# Nanobody mutations against a blue copper domain protein

The target was a blue (type 1) copper domain-containing protein from Chloroflexota.

Target sequence: MFVFKKMYAGLIAVGLLLTACGGQTAAKVENVTITLTEFGVKSSVTDFKVGIPYRFNVTNNGSIAHEIMLMPPLTEDAIGMGMDTGALDEMALAMIEADELTPGATKSFDYTFNETAPAGTLEFACHIPGHYEAGMNLPITVK

Starting nanobody, numbered sequentially: DVQLQASGGGSVQAGGSLRLSCVASQNVSSFILLGWYRQVPGSQRERVALIIDDVIDYAGSVEGRFTISRDNAKNSIYLQMNNLKPEDSAVYYCRAIDYRDYWGQGTQVTVSS

Modelled complex:
């Protein structure tokens, strides 16, 4: 069963000027390495900047499938309501689903942050039942 | 409404062994997460050993010395603690999750040097 696909946030502002110097410079993509284990998320970068195009290269070094979701932390009320993966997918700003992150898999997605995110407001997480509760999340900031 | 009853704590000399038990009032095979945490006064509870969807996860400080197991017939999980060290002294709590989060009352482990 498939549910979702990657989202792009890569924006290239194209201004068409009537002059010869209207060329665009492609934004430099910054690579980020994310590693998943049982039960943790590690990243080469946790302090991001607005407007920088990032390429997140996610590797599952674990022995079971995992997912990665870029989203706000769950509240206690949301955790207590059960783990509806469809509802969680709708909250995610970006994600790679568990069927793409089987043991040993590497998958990538591109993402550009459009807004700041103070500490405590955004994280990478696995929301497979039990995994988040075991601490499978990584807080991040965006300036 | 799930009840978790932890037992088996006590005082032991360094290098000794203890076995902790946690009995659930319901079928332990239905929980997604089962395991043990510990807490030293003034600190947060820390993970010791977990069974999550049949994957066993140990804290690095206890790996090779502690063994978690489950007995579905007795609705119990166990923590066999070998080669105990003074830094293992803590209150040990069992935890169970089925999408609700349950904690036992804890059992004290004291390891003297």
């Amino acid at each position: 069963m498939f549910v979702f696909k990657k989202m792009y946030a890569g924006l290239i502002a194209v201004g068409l000027l009537l002059t010869a110097c209207g060329g665009q410079t492609a934004a430099k993509v910054e690579n980020v390495t994310i590693t998943l284990t049982e039960f943790g998320v590690k990243s080469s970068v946790t302090d991001f900047k607005v407007g920088i195009p990032y390429r997140f290269n996610v590797t599952n070094n674990g022995s079971i499938a995992h997912e990665i979701m870029l989203m706000p932390p769950l509240t206690e009320d949301a955790i207590g309501m059960g783990m509806d993966t469809g509802a969680l997918d709708e909250m995610a700003l970006a994600m790679i689903e568990a069927d793409e992150l089987t043991p040993g898999a590497t998958k990538s997605f591109d993402y550009t942050f459009n807004e700041t995110a103070p500490a405590g407001t955004l994280e990478f997480a696995c929301h497979i039942p039990g995994h988040y509760e075991a601490g499978m999340n990584l807080p991040i900031t965006v300036k | 409404d799930v009840q978790l009853q932890a037992s088996g704590g006590g005082s032991v000399q360094a290098g000794g062994s203890l076995r902790l038990s946690c009995v659930a009032s319901q079928n332990v095979s239905s929980f997604i997460l089962l395991g043990w945490y510990r807490q030293v006064p003034g600190s947060q509870r820390e993970r010791v050993a977990l069974i999550i969807d049949d994957v066993i996860d140990y804290a690095g400080s206890v790996e090779g010395r502690f063994t978690i197991s489950r007995d579905n017939a007795k609705n119990s999980i166990y923590l066999q603690m070998n080669n105990l060290k003074p830094e293992d002294s803590a209150v040990y709590y069992c935890r169970a999750i089925d999408y609700r989060d349950y904690w036992g009352q804890g059992t004290q482990v004291t390891v003297s040097s």

All structures and binding effects here are computational predictions, with no experimental measurements behind them.

## I32V + L50A + I52L

Binder I32 in CDR1 rested on target P129. In CDR2, L50 lay against target A134, and I52 against target F39 and G130. Together the mutations strengthened predicted binding, making this the current lead.

L52 reached target E38, F39, I64, H131 and A134, while V32 and A50 made only glancing contact. Binder R47 gained a hydrogen bond to the target's A134 backbone. Leucine's broader contact may have helped, but no mutation was tested alone.

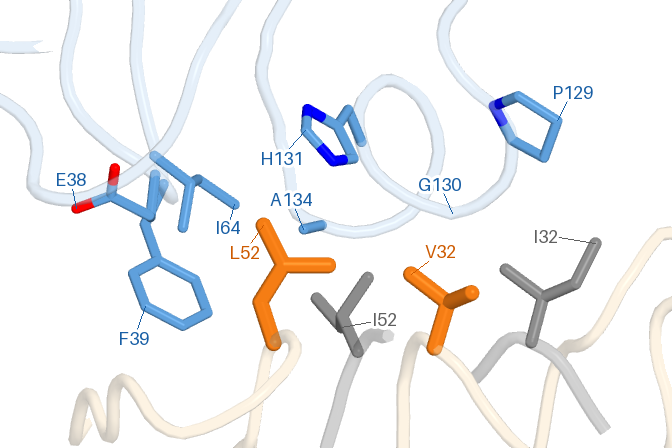
I52L and I32V near target F39, I64, P129 and H131, with old side chains gray, new ones orange and target residues blue. The close-ups each come from a single predicted structure, whose polar contacts are dashed; some don't hold up in repeat predictions, and the text doesn't count them.

## V55S

Binder V55 in CDR2 sat against target E38 and F39. My read on V55S was a probable gain in predicted affinity, and it was carried forward.

Serine kept both contacts and added a hydrogen bond to E38. A small hydroxyl likely suited that carboxylate better than valine's methyl groups did.

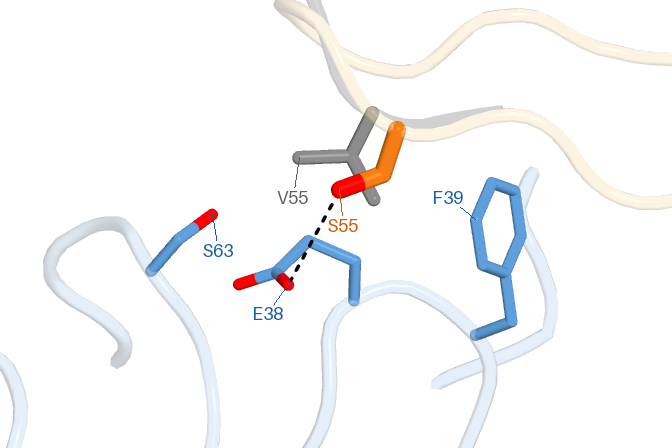
V55S beside target E38, F39 and S63.

## A50R + S55T + I97R

Binder A50 grazed target F39, S55 hydrogen-bonded to target E38, and I97 in CDR3 contacted target G130 and E133. This combination strongly disfavored predicted binding.

No reliable bound arrangement emerged. Two long, charged arginines may have been hard to accommodate, though the mutant could not separate the three effects.

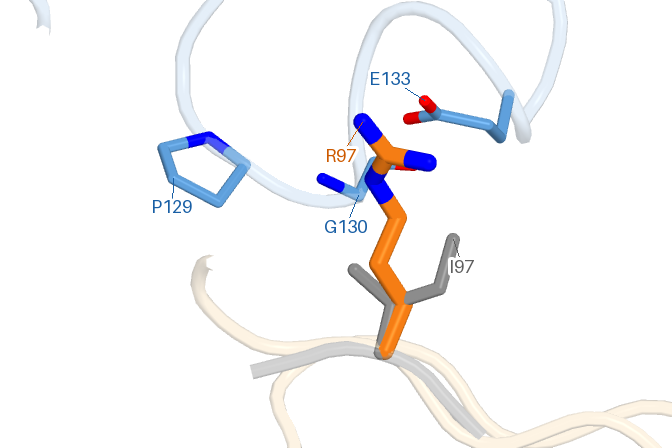
I97R superimposed on the earlier design's pose, near target P129, G130 and E133.

## I97V

Binder I97 still lay against target G130 and E133. Trimming it to valine strengthened modelled binding and gave the next lead.

V97 kept both contacts. Elsewhere, binder R95 gained a hydrogen bond to the target's E133 backbone, V32 settled against target G130, and R47 met target F39. Removing one carbon may have let the neighbors sit closer.

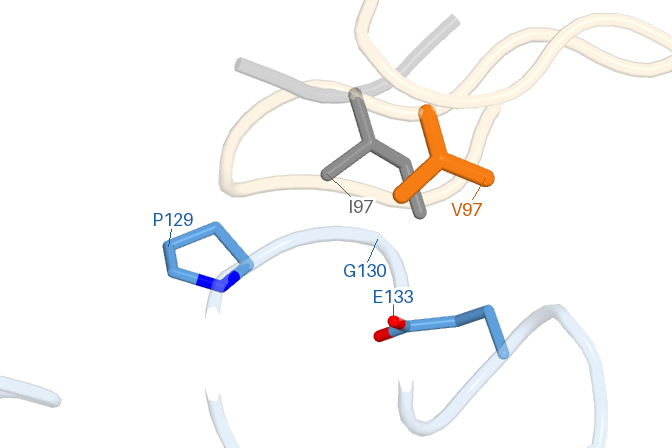
I97V with target P129, G130 and E133.

## V97R

The same binder position, now valine, touched target G130 and E133. I read V97R as a large loss in predicted affinity.

The model could not place the nanobody with confidence. Arginine near a glutamate might suggest a salt bridge, but this spot apparently needed something compact and nonpolar.

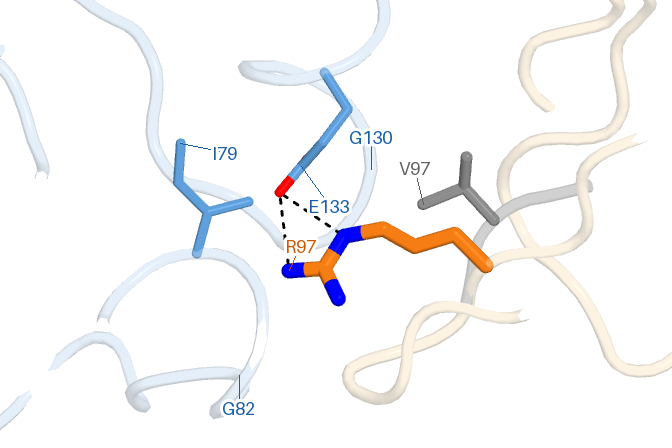
V97R with target I79, G82, G130 and E133.

## L33R

Binder L33 in CDR1 nestled against target E133 and A134. Arginine here heavily disfavored computed binding.

There was no dependable complex to inspect. Leucine probably supplied a close hydrophobic fit against this helical stretch that a long, charged side chain could not reproduce.

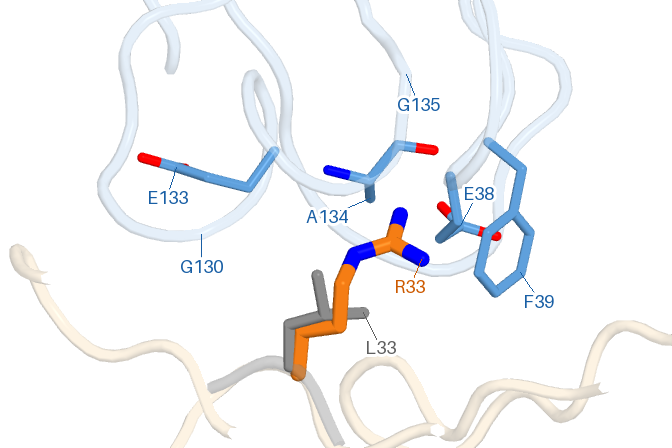
L33R superimposed on the earlier design's pose, near target G130, E133, A134 and G135.

## L52F + D53A + V97G

Binder L52 contacted target E38, F39, H131 and A134. Its CDR2 neighbor D53 touched target I64, and V97 met target G130 and E133. The triple mutation greatly weakened predicted binding.

The docking was uncertain. Phenylalanine could have crowded its site while alanine and glycine gave up contact surface, but their shares were unknown.

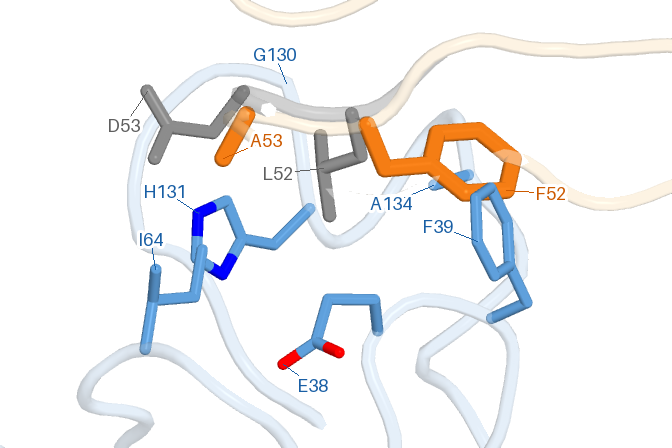
L52F and D53A superimposed on the earlier design's pose, near target E38, F39, I64 and H131.

## L52F + D57T + Y99K

Besides L52 with its patch around target F39, this mutant changed binder D57 in CDR2, which also touched F39, and Y99 in CDR3, which leaned on target P129. My read was a steep drop in expected affinity.

Again no convincing pose appeared. L52F was a recurring suspect, although losing the tyrosine ring against proline, or changing D57, could also have mattered.

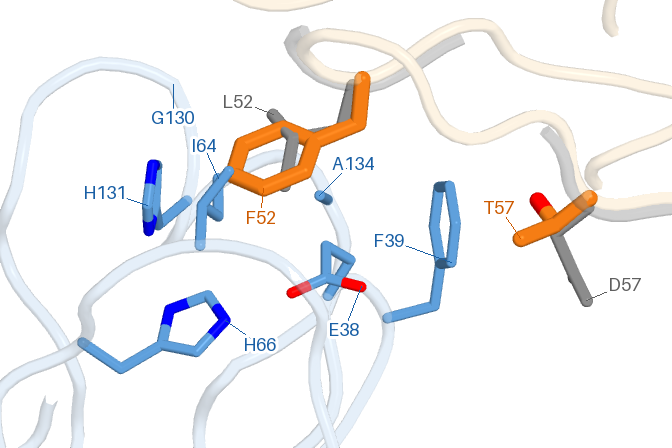
L52F and D57T superimposed on the earlier design's pose, near target E38, F39, I64 and H131.

## L52H

This time binder L52, against target E38, F39, H131 and A134, was changed alone. Histidine strongly disfavored predicted binding.

The model found no trustworthy way to dock it. A flat, polar ring was probably a poor substitute for an aliphatic side chain among these partly hydrophobic neighbors.

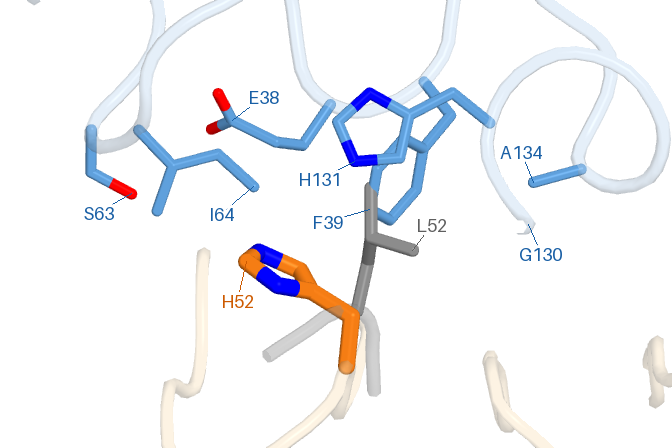
L52H among target E38, F39, I64, H131 and A134.

## S55Y + D98E

In the current lead, binder S55 hydrogen-bonded to target E38 and S63 and touched F39. D98 in CDR3 only brushed target P129 and G130. The pair weakened modelled binding.

Y55 contacted target E38, S63 and I64 but lost the hydrogen bonds and the F39 contact, and binder D53 came off I64. E98 stayed peripheral, so tyrosine looked the likelier cause.

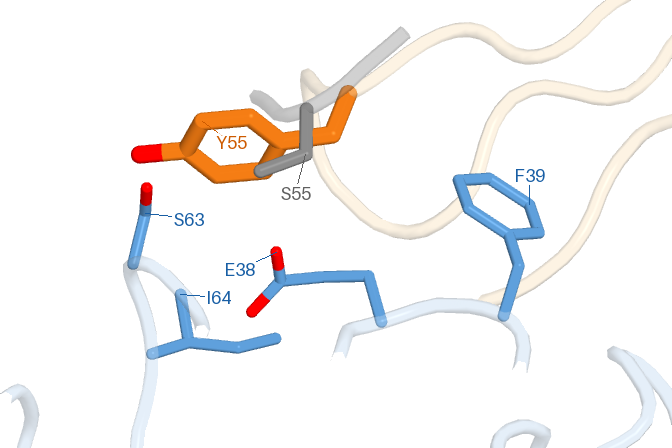
S55Y with target E38, F39, S63 and I64.

## D53F + D57L

Binder D53 and D57 rested on target I64 and F39, respectively. I read this double mutation as a major loss in predicted affinity.

No credible complex resulted, even though hydrophobic replacements looked like natural partners for those target residues. The aspartates may have supported CDR2's shape, but the contacts did not explain the result.

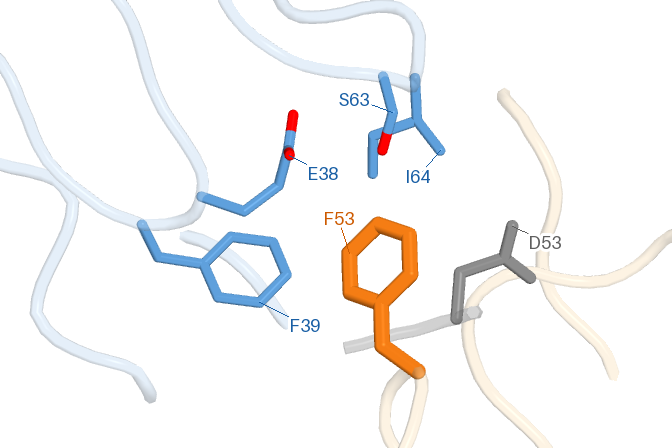
D53F near target E38, F39, S63 and I64.

## S55Y

Here binder S55, with its hydrogen bonds to target E38 and S63, was mutated while D98 stayed. Tyrosine alone disfavored computed binding.

Y55 touched E38 and S63 without hydrogen-bonding, and binder D53 again lost target I64. D98E was therefore unnecessary for a setback. The ring probably held its hydroxyl too far out and displaced neighboring contacts.

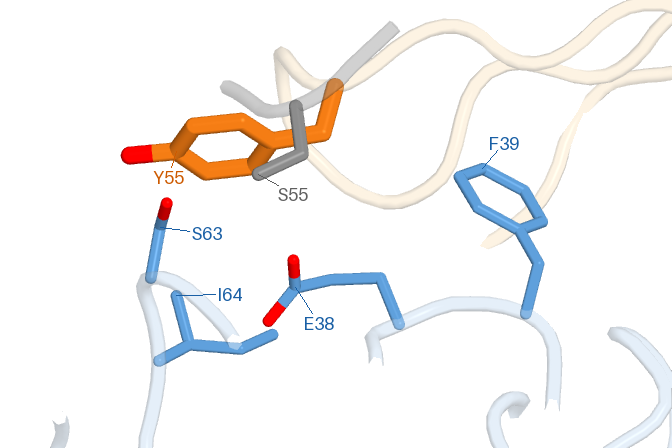
S55Y beside target E38, F39, S63 and I64.

## V32M + R95L

Binder V32 contacted target G130, while R95 in CDR3 lay against target E133 and hydrogen-bonded to its backbone. These mutations strengthened predicted binding, and the mutant became the current lead.

M32 only skimmed target P129 and H131. L95 stayed against E133, and binder framework residue Y37 now supplied a hydrogen bond to that backbone. Binder L33 gained target G130 and R47 shifted from target F39 to A134, though S55 lost its bond to target E38. Leucine may have made room for Y37, but neither mutation was isolated.

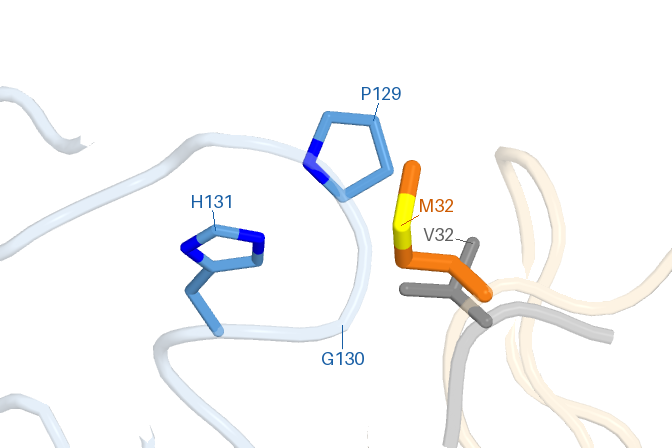
V32M near target P129, G130 and H131.

## L52M + S55T + L95R

Binder L52 now touched target E38, F39, I64 and H131, S55 touched target E38 and F39, and L95 lay on target E133. My read on this set was a probable loss in predicted affinity.

M52 kept leucine's partners, T55 hydrogen-bonded to target E38 and S63, and R95 regained the E133 backbone bond. However, binder Y37 lost its own bond there, and R100 left target M81. The extra hydrogen bonds apparently could not offset the rearrangement.

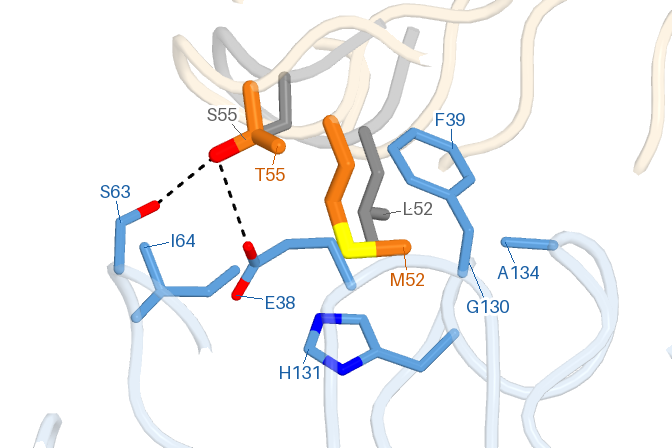
L52M and S55T with target E38, F39, S63, I64 and H131.

## L52N + S55H + R100L

Binder L52 and S55 shared target E38 and F39, and R100 in CDR3 lay against target M81. This combination sharply disfavored modelled binding.

The pose could not be predicted reliably. Polar asparagine at 52 and a ring at 55 echoed earlier losses, but R100L could have contributed too.

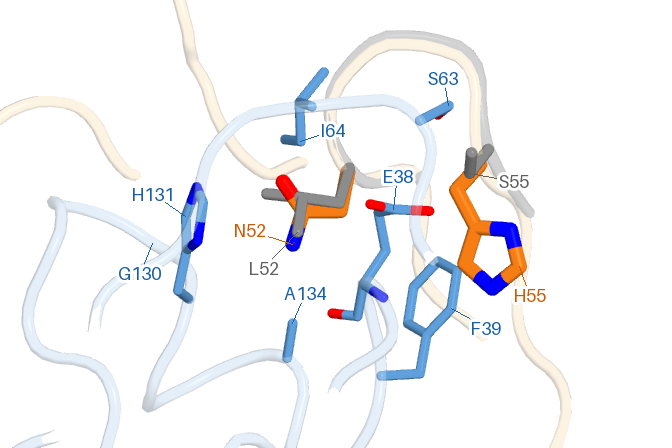
L52N and S55H superimposed on the earlier design's pose, near target E38, F39, S63 and I64.

## What this target wants from a binder

The best design carried I32M + L50A + I52L + V55S + R95L + I97V. Its predicted binding was far better than the start's, with a confidently modelled interface.

Final sequence: DVQLQASGGGSVQAGGSLRLSCVASQNVSSFMLLGWYRQVPGSQRERVAAILDDSIDYAGSVEGRFTISRDNAKNSIYLQMNNLKPEDSAVYYCLAVDYRDYWGQGTQVTVSS

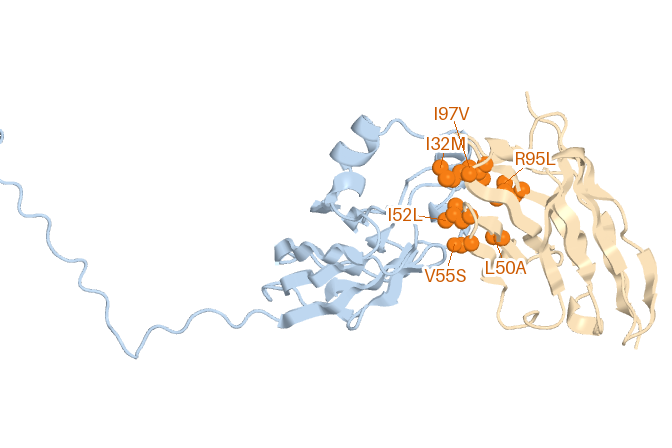
The final complex, with the target pale blue, the binder pale orange and side chains differing from the start as orange spheres.

The predictions favored aliphatic side chains against the target's G130, E133 and A134 surface: leucine at binder 33, compact valine at 97 and, alongside V32M, leucine at 95. Binder framework residues Y37 and R47 anchored this region through hydrogen bonds to the target's E133 and A134 backbone. Binder Y99, R100 and D101 extended the contact to target P129, M81 and G80, respectively.

Around target E38, F39 and I64, the predictions favored leucine at binder 52 and small, polar serine at 55, although serine's hydrogen bond was absent from the final model. Binder D53 and D57 seemed best retained, but were only changed in combinations. The clearest things to avoid were arginine at 33 or 97, histidine at 52 and tyrosine at 55, each of which lowered predicted binding on its own.